Biochemist: The target is a DUF5348 domain-containing protein from Virgibacillus siamensis: MTEGVMTYEYDRDAWVVEINGYQYTLFCGESFELIVGQRNIPSRLELGENWYIVMEGNVPFDLRISNVYHIYI

The starting binder is a nanobody, numbered sequentially along its chain: QVQLQESGGGLVQAGGSLRLSCAASGIIFSPNMVAWYRQTPGKQRERIAIIKEDGGIYYVDSVKGRFTISRDDAKNTMYLQMNSLIPEDTAVYYCNLRIREDSDLDFFWGRGTQVTVSS

A model of the two together, with the target as the first chain:
């Protein structure tokens, strides 16, 4: 598992992770860990009306397409 | 090779209906994720309806209850039924297909079909 930066790409309506200079496009339903402060939260990327993640415990969280998120994947 | 071919756009009076079609060649739509997008001048492309790989269907609020996305597997064609059209629905409509092959994600777009709703 490697730390990456997850950003939204408008042209493809997709979330892209940059890892050590490589780009990787997340699939809908793909799992990763969201980094929040000192916590790593198991999460799954999903698309419904908007992009969101389902965090551990079936907790939905809407992603903001203008934000950058730090993950392990 | 995957190609998407859109049809059914045109000029329609407010309150009217249109049905858009997107025929695929080189790949079968089911069970891949498919979507309709639209773009108005000066704005970014907007996803308005989607069928996910698990069969789940979602719409944005602005089209809920008026638009219906569907897929006919026998014809390998996706549709967007648009009812109760309003001038704000005027846009270029695009179909989109996302294909997961092992560790790859491929994106395919149609060329777009113009929908114009007159008052």
């Amino acid at each position: 598992m490697t730390e990456g930066v997850m950003t939204y790409e408008y042209d493809r309506d997709a979330w892209v992770v940059e890892i050590n200079g490589y780009q990787y496009t997340l699939f809908c339903g793909e799992s990763f860990e969201l980094i929040v402060g000192q916590r790593n939260i198991p999460s799954r990327l999903e698309l419904g009306e908007n992009w969101y993640i389902v965090m551990e415990g079936n907790v939905p969280f809407d992603l903001r397409i203008s934000n950058v998120y730090h993950i392990y994947i | 090779q995957v190609q998407l071919q859109e049809s059914g756009g045109g000029l329609v009076q407010a309150g009217g209906s249109l049905r858009l079609s997107c025929a695929a060649s080189g790949i079968i739509f089911s069970p891949n994720m498919v979507a309709w997008y639209r773009q108005t001048p000066g704005k970014q492309r907007e996803r308005i309806a989607i069928i996910k790989e698990d069969g789940g269907i979602y719409y944005v609020d602005s089209v809920k209850g008026r638009f219906t996305i569907s897929r006919d597997d026998a014809k390998n064609t996706m549709y967007l039924q648009m009812n109760s059209l309003i001038p704000e629905d005027t846009a270029v409509y695009y179909c989109n297909l996302r294909i997961r092959e092992d560790s790859d994600l491929d994106f395919f777009w149609g060329r777009g079909t113009q929908v114009t709703v007159s008052s």

How does it sit?

Structural biologist: All structures here are predicted, and the binding outcomes are computed from their interfaces rather than measured. The binder's framework residues Y37 and R47 join R98 of CDR3 around target D13. CDR2 lies against target E46, L47 and G48, M33 of CDR1 meets target C28, and CDR3 also covers target R12, A14, T25 and F27.

Biochemist: Call the best design so far the template. What does the first step, R98Y+R100S+L105A+F107L, do?

Structural biologist: In CDR3, R98 salt-bridges target D13 and hydrogen-bonds to the backbone there. R100 and L105 touch target F27, and F107 covers target R12, A14 and T25. The variant ranks far worse, with no reliable pose. Losing the charge pair may matter, but the four substitutions cannot be separated.

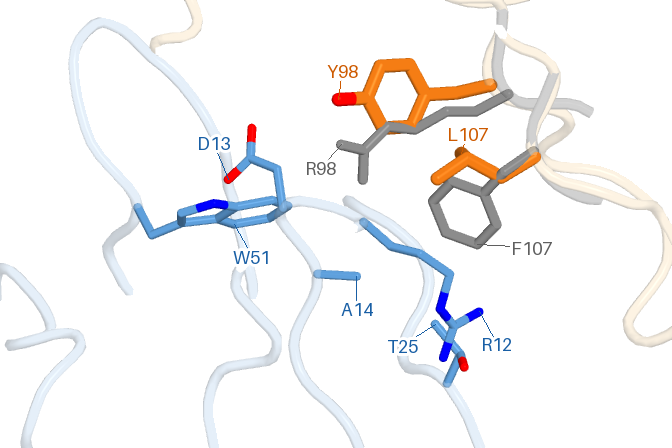
R98Y+F107L overlaid on the template pose, with old side chains gray, new ones orange, and target R12, D13, A14, T25 and W51 blue. Dashes in these pictures mark polar contacts in a single prediction; the text goes by what most predictions agree on, which may be fewer bonds.

Biochemist: And I50L+Y58R+R100L+D104I?

Structural biologist: In CDR2, I50 rests on target L47 and Y58 on target G48. R100 contacts target F27, which D104 only grazes. Predicted binding is greatly reduced. The binder has no dependable placement, perhaps because CDR2 fits less well.

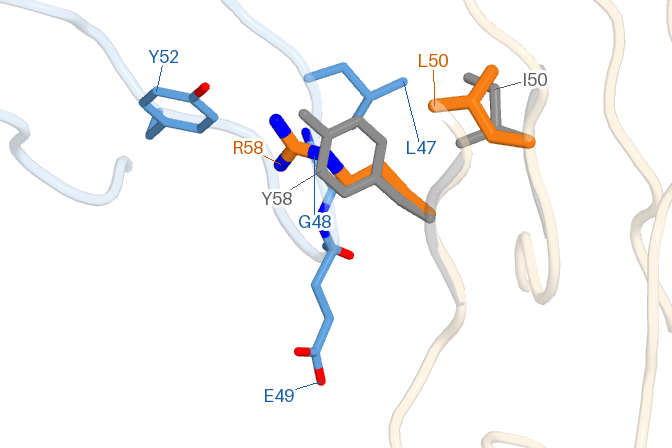
Y58R+I50L overlaid on the template pose, near target L47, G48 and E49.

Biochemist: What about E101L+S103G?

Structural biologist: Both are in CDR3, where E101 has no steady partner and S103 brushes target Y24 and F27. This comes out ahead in the prediction and becomes the template. Neither new residue holds a contact, so the contacts don't explain the gain.

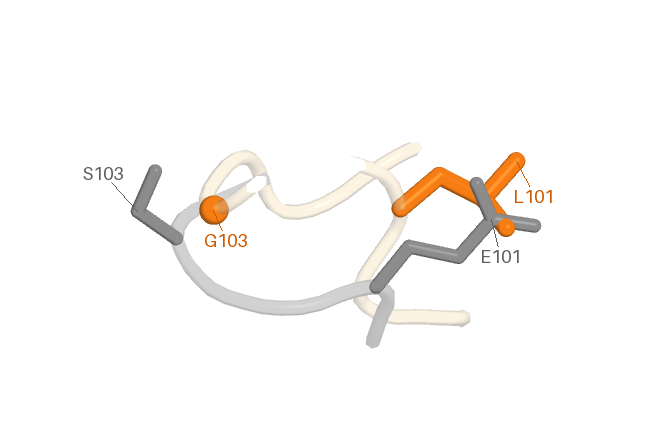
S103G+E101L, with no target residue near enough to draw.

Biochemist: How does N32Q+Y58D+R100E+L105V fare?

Structural biologist: N32 of CDR1 hydrogen-bonds to the backbone of target C28, Y58 meets target G48, and R100 and L105 lean on target F27. It is far inferior by the score, and its pose is uncertain. Two new carboxylates may suit this already acidic site poorly.

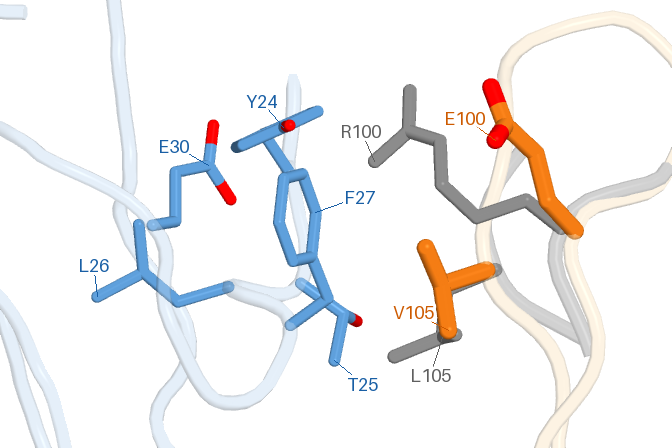
L105V+R100E overlaid on the template pose, near target T25, F27 and E30.

Biochemist: And N32L+K52I+Y58G+R98S?

Structural biologist: N32 and Y58 contact target C28 and G48. K52 of CDR2 salt-bridges target E46 and bonds to the backbone of target L47, while R98 pairs with target D13. This is expected to be a much weaker binder. No trustworthy pose emerges, plausibly because so many polar links go at once.

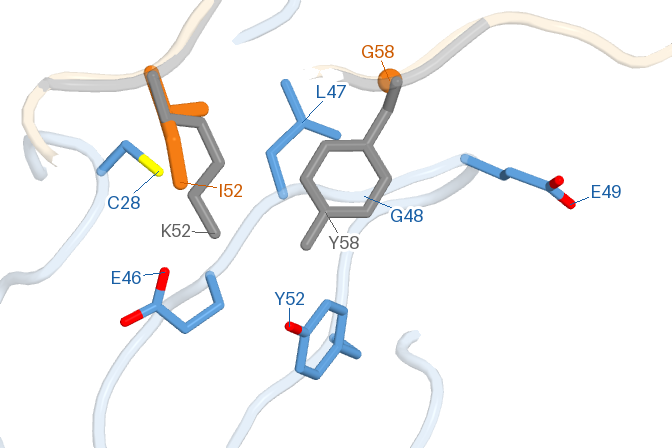
K52I+Y58G overlaid on the template pose, near target E46, L47 and G48.

Biochemist: What happens with N32Y+F107Y?

Structural biologist: N32 bonds to the backbone of target C28, and F107 lies across target R12, A14 and T25. The pair ranks worse. Y32 makes no lasting contact, and Y107 keeps target R12 and A14 but loses target T25. Either loss could be responsible.

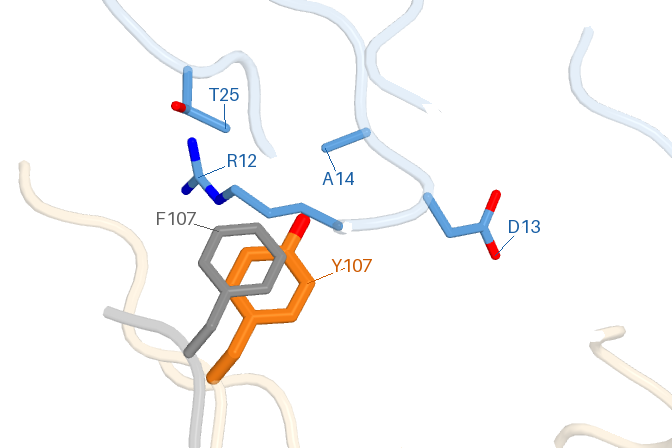
F107Y beside target R12, D13, A14 and T25.

Biochemist: And with K52Y+F107Q?

Structural biologist: K52 engages target C28, E46 and L47, and F107 covers the patch around target A14. The variant falls far behind in the prediction, without a reliable pose. A bulky ring may fit badly at position 52, though its effect isn't isolated.

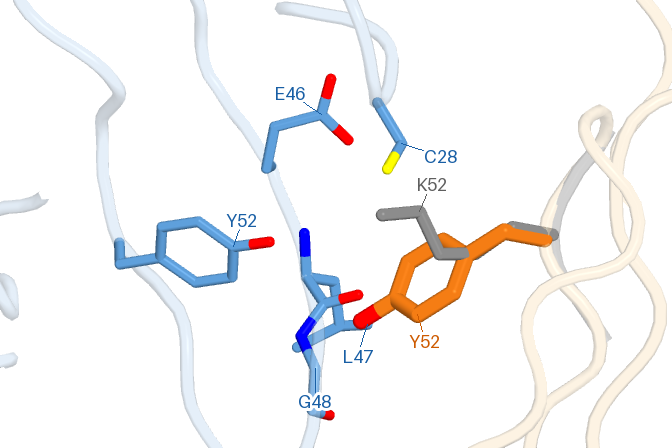
K52Y overlaid on the template pose, near target C28, E46 and L47.

Biochemist: What does P31G+K52L+D102G+F107Q do?

Structural biologist: P31 in CDR1 and D102 in CDR3 have no stable partners, while K52 and F107 hold the contacts just described. Predicted binding is improved, and this becomes the template.

The pose shifts. L52 rests on target G48, Q107 hydrogen-bonds to the backbone of target R12, G102 grazes target F27, and G31 stays free. R98 gains packing against target L47 and W51, Y58 moves from target G48 to E49, and M33 leaves target C28. So the K52 salt bridge is dispensable here, and Q107 is acceptable in this combination. The glycines may let the loops settle differently, but no single substitution can take the credit.

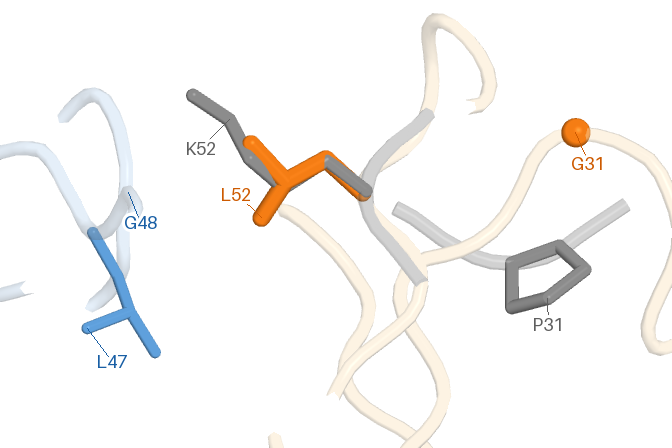
K52L+P31G with target L47 and G48, the old binder overlaid on the new pose.

Biochemist: How about I28S+G56K+I99V+L105N?

Structural biologist: These span all three CDRs, and none of the old residues touches the target consistently in this template. The variant ranks better and is carried forward. The new residues have no steady contacts either. Elsewhere, M33 regains target C28, Y58 regains target G48, and framework R45 bonds to the backbone of target D11, while R100 loses a hydrogen bond to the backbone of target C28. The benefit is probably indirect, through loop shape.

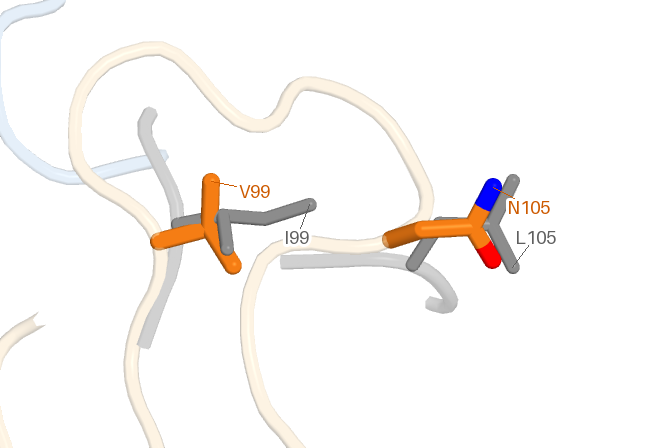
I99V+L105N, with no target residue near enough to draw.

Biochemist: What comes of Y58K+R100W?

Structural biologist: Y58 lies on target G48 and E49. R100 now lies along target C28 and G29 and salt-bridges target E46, despite the like charge of target R44 nearby. The result is far inferior by the score. K58 keeps only target E49, W100 merely skims target F27, and R45 loses its backbone bond. Tryptophan cannot replace the charge pair, which probably contributes.

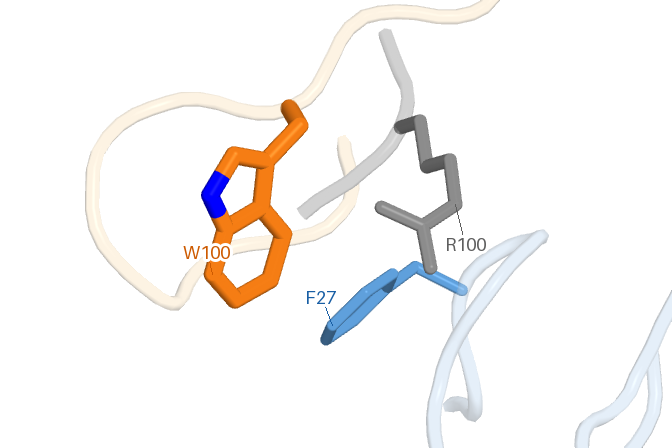
R100W beside target F27, the old binder overlaid on the new pose.

Biochemist: And L52I+Y58K+L101V+G103D?

Structural biologist: L52 and Y58 share target G48, and G103 brushes target F27. L101 now touches target G29 and makes a backbone-to-backbone hydrogen bond with target C28. Predicted binding is sharply reduced. I52 and V101 make only glancing contacts, D103 has no steady one, K58 retains just target E49, and R45 loses its bond. Branching close to the backbone at 52 and 101 may hinder a close approach.

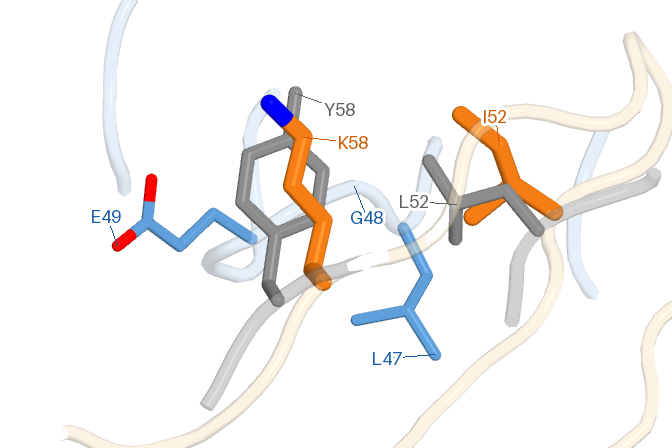
Y58K+L52I beside target L47, G48 and E49.

Biochemist: What about Y59F+R98W+R100Y+L101P?

Structural biologist: Y59 in CDR2 hardly reaches target E49, R98 and R100 pair with target D13 and E46, and L101 bonds to target C28. This ranks far worse and cannot be placed with confidence. Both arginine charges go, and proline lacks a backbone NH, any of which could undo the CDR3 contacts.

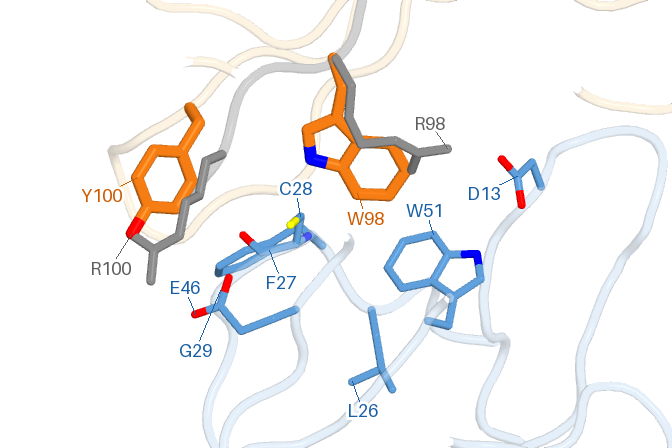
R98W+R100Y overlaid on the template pose, near target D13, C28, E46 and W51.

Biochemist: And R100N+L101F?

Structural biologist: Both old residues lie along target C28 and G29, with R100 reaching target E46. The variant is expected to be a weaker binder. N100 only grazes target C28, F101 only grazes target F27, and the R45 bond disappears. Asparagine is neutral and probably too short to stand in for arginine, and the ring at 101 may also interfere.

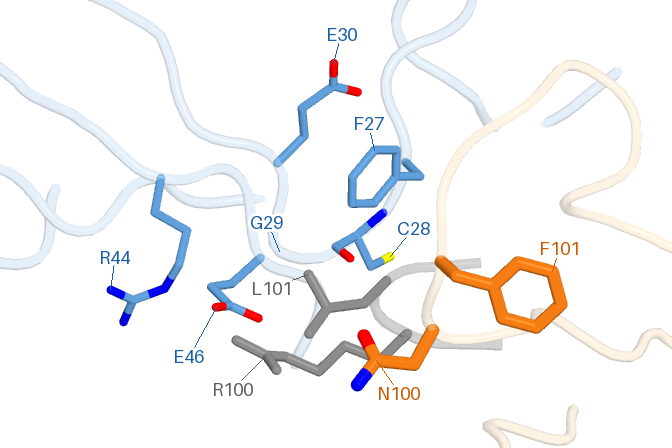
R100N+L101F beside target F27, C28, G29 and E46.

Biochemist: How does L52F+R98V+L101H+G102K do?

Structural biologist: L52 touches target G48, R98 spans target D13, L47 and W51, L101 holds target C28 and G29, and G102 skims target F27. It comes out far behind in the prediction, with no settled pose. Valine has neither the reach nor the charge of R98, a likely cost among several.

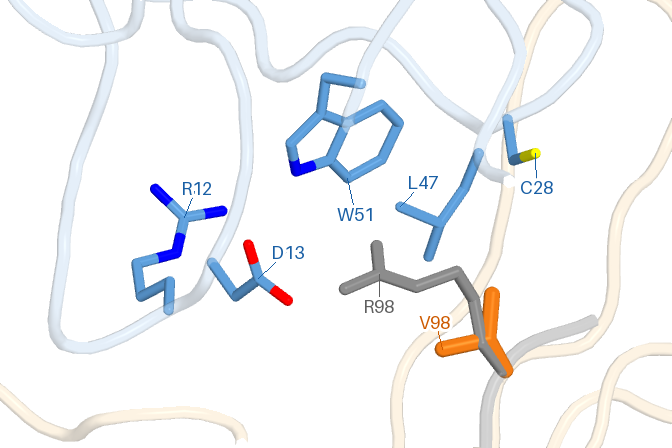
R98V overlaid on the template pose, near target D13, L47 and W51.

Biochemist: And I50P+L101V+G102S+G103E?

Structural biologist: I50 sits against target L47, L101 against target C28 and G29, and both glycines lightly touch target F27. Predicted binding is greatly reduced, and the placement is uncertain. Proline may distort the binder's strand, and replacing the glycines may restrict the CDR3 turn.

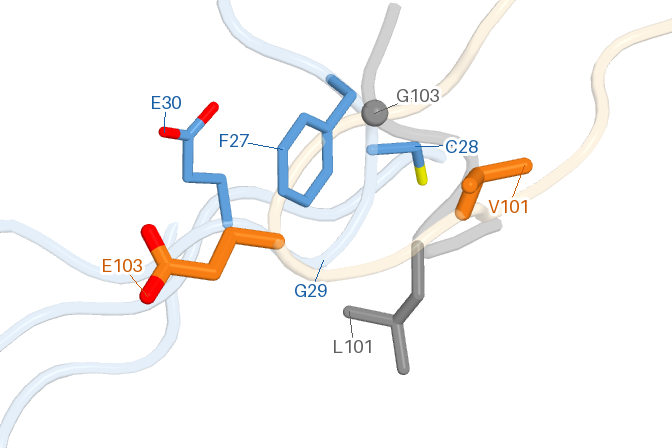
L101V+G103E overlaid on the template pose, near target F27, C28, G29 and E30.

Biochemist: What does L52V+R100I+L101F+D106Y give?

Structural biologist: L52 meets target G48, R100 and L101 line target C28 and G29, and D106 of CDR3 rests on target F27. This step ranks far worse. There is no reliable pose to read, but losing the R100 bridge to target E46 is a plausible contributor.

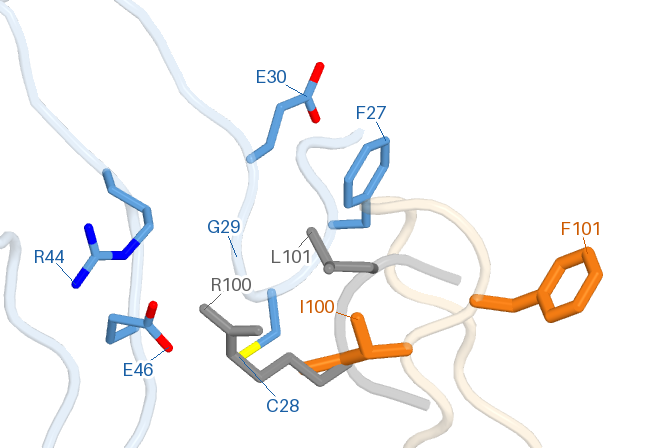
R100I+L101F overlaid on the template pose, near target C28, G29 and E46.

Biochemist: And L52F+G103L?

Structural biologist: L52 contacts target G48, and G103 brushes target F27. The pair is inferior by the score. F52 reaches both target L47 and G48, while L103 still only brushes target F27. However, R100 leaves target G29 and the vicinity of target R44, and L101 loses its backbone bond. Extra bulk seems to add local packing at the expense of CDR3's fit.

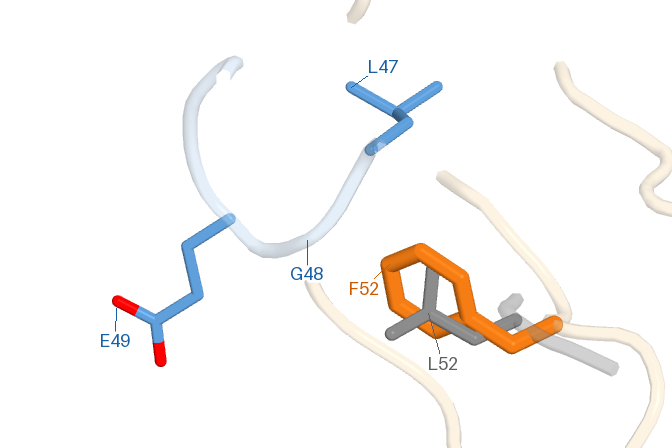
L52F beside target L47, G48 and E49.

Biochemist: What about M33Q+L101R+G103Y+Q107F?

Structural biologist: M33 touches target C28 and L47, G103 grazes target F27, and L101 and Q107 bond to the backbones of target C28 and R12. This is expected to be a much weaker binder. In a shifted pose, F107 covers target R12, A14 and T25 again, Q33 meets target F27 and C28, Y103 skims target Y24 and T25, and R101 has no steady partner. Despite some gains elsewhere, L52, R98 and R100 lose their packing on target G48, L47 and C28, respectively. Restoring the aromatic contact apparently doesn't compensate.

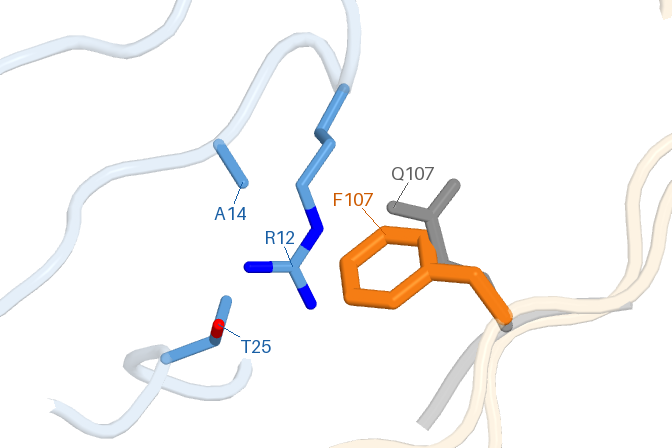
Q107F beside target R12, A14 and T25, the old binder overlaid on the new pose.

Biochemist: Which design is best overall?

Structural biologist: The one combining E101L+S103G, P31G+K52L+D102G+F107Q and I28S+G56K+I99V+L105N. It ranks far better than the start and has a confidently predicted interface: QVQLQESGGGLVQAGGSLRLSCAASGISFSGNMVAWYRQTPGKQRERIAIILEDGKIYYVDSVKGRFTISRDDAKNTMYLQMNSLIPEDTAVYYCNLRVRLGGDNDQFWGRGTQVTVSS

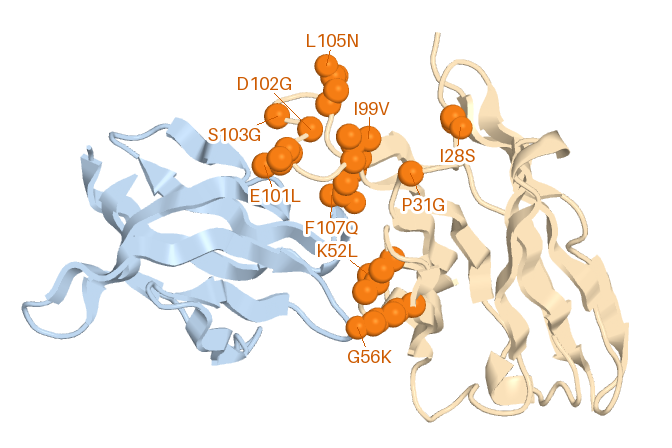
The whole final complex, with the target pale blue, the binder pale orange and the substituted side chains as orange spheres.

Biochemist: So what does this target want from a binder?

Structural biologist: The predictions favor arginines facing its acidic residues: binder R47 and R98 at target D13, helped by a hydrogen bond from binder Y37, and R100 at target E46. Framework Q39, Q44, R45 and W109, along with polar Q107, hold the target's Y10 to R12 helix.

They also favor hydrophobic M33 and I50 on target L47, L52 and aromatic Y58 over target G48, and L101 lying close enough to pair backbones with target C28. Glycines at 102 and 103 may make that fit easier.

They disfavor replacing R98, R100, I50 or Y58, putting rings or beta-branched residues at 52 or 101, and enlarging those glycines. Every step combined substitutions, so these are patterns across variants rather than isolated effects.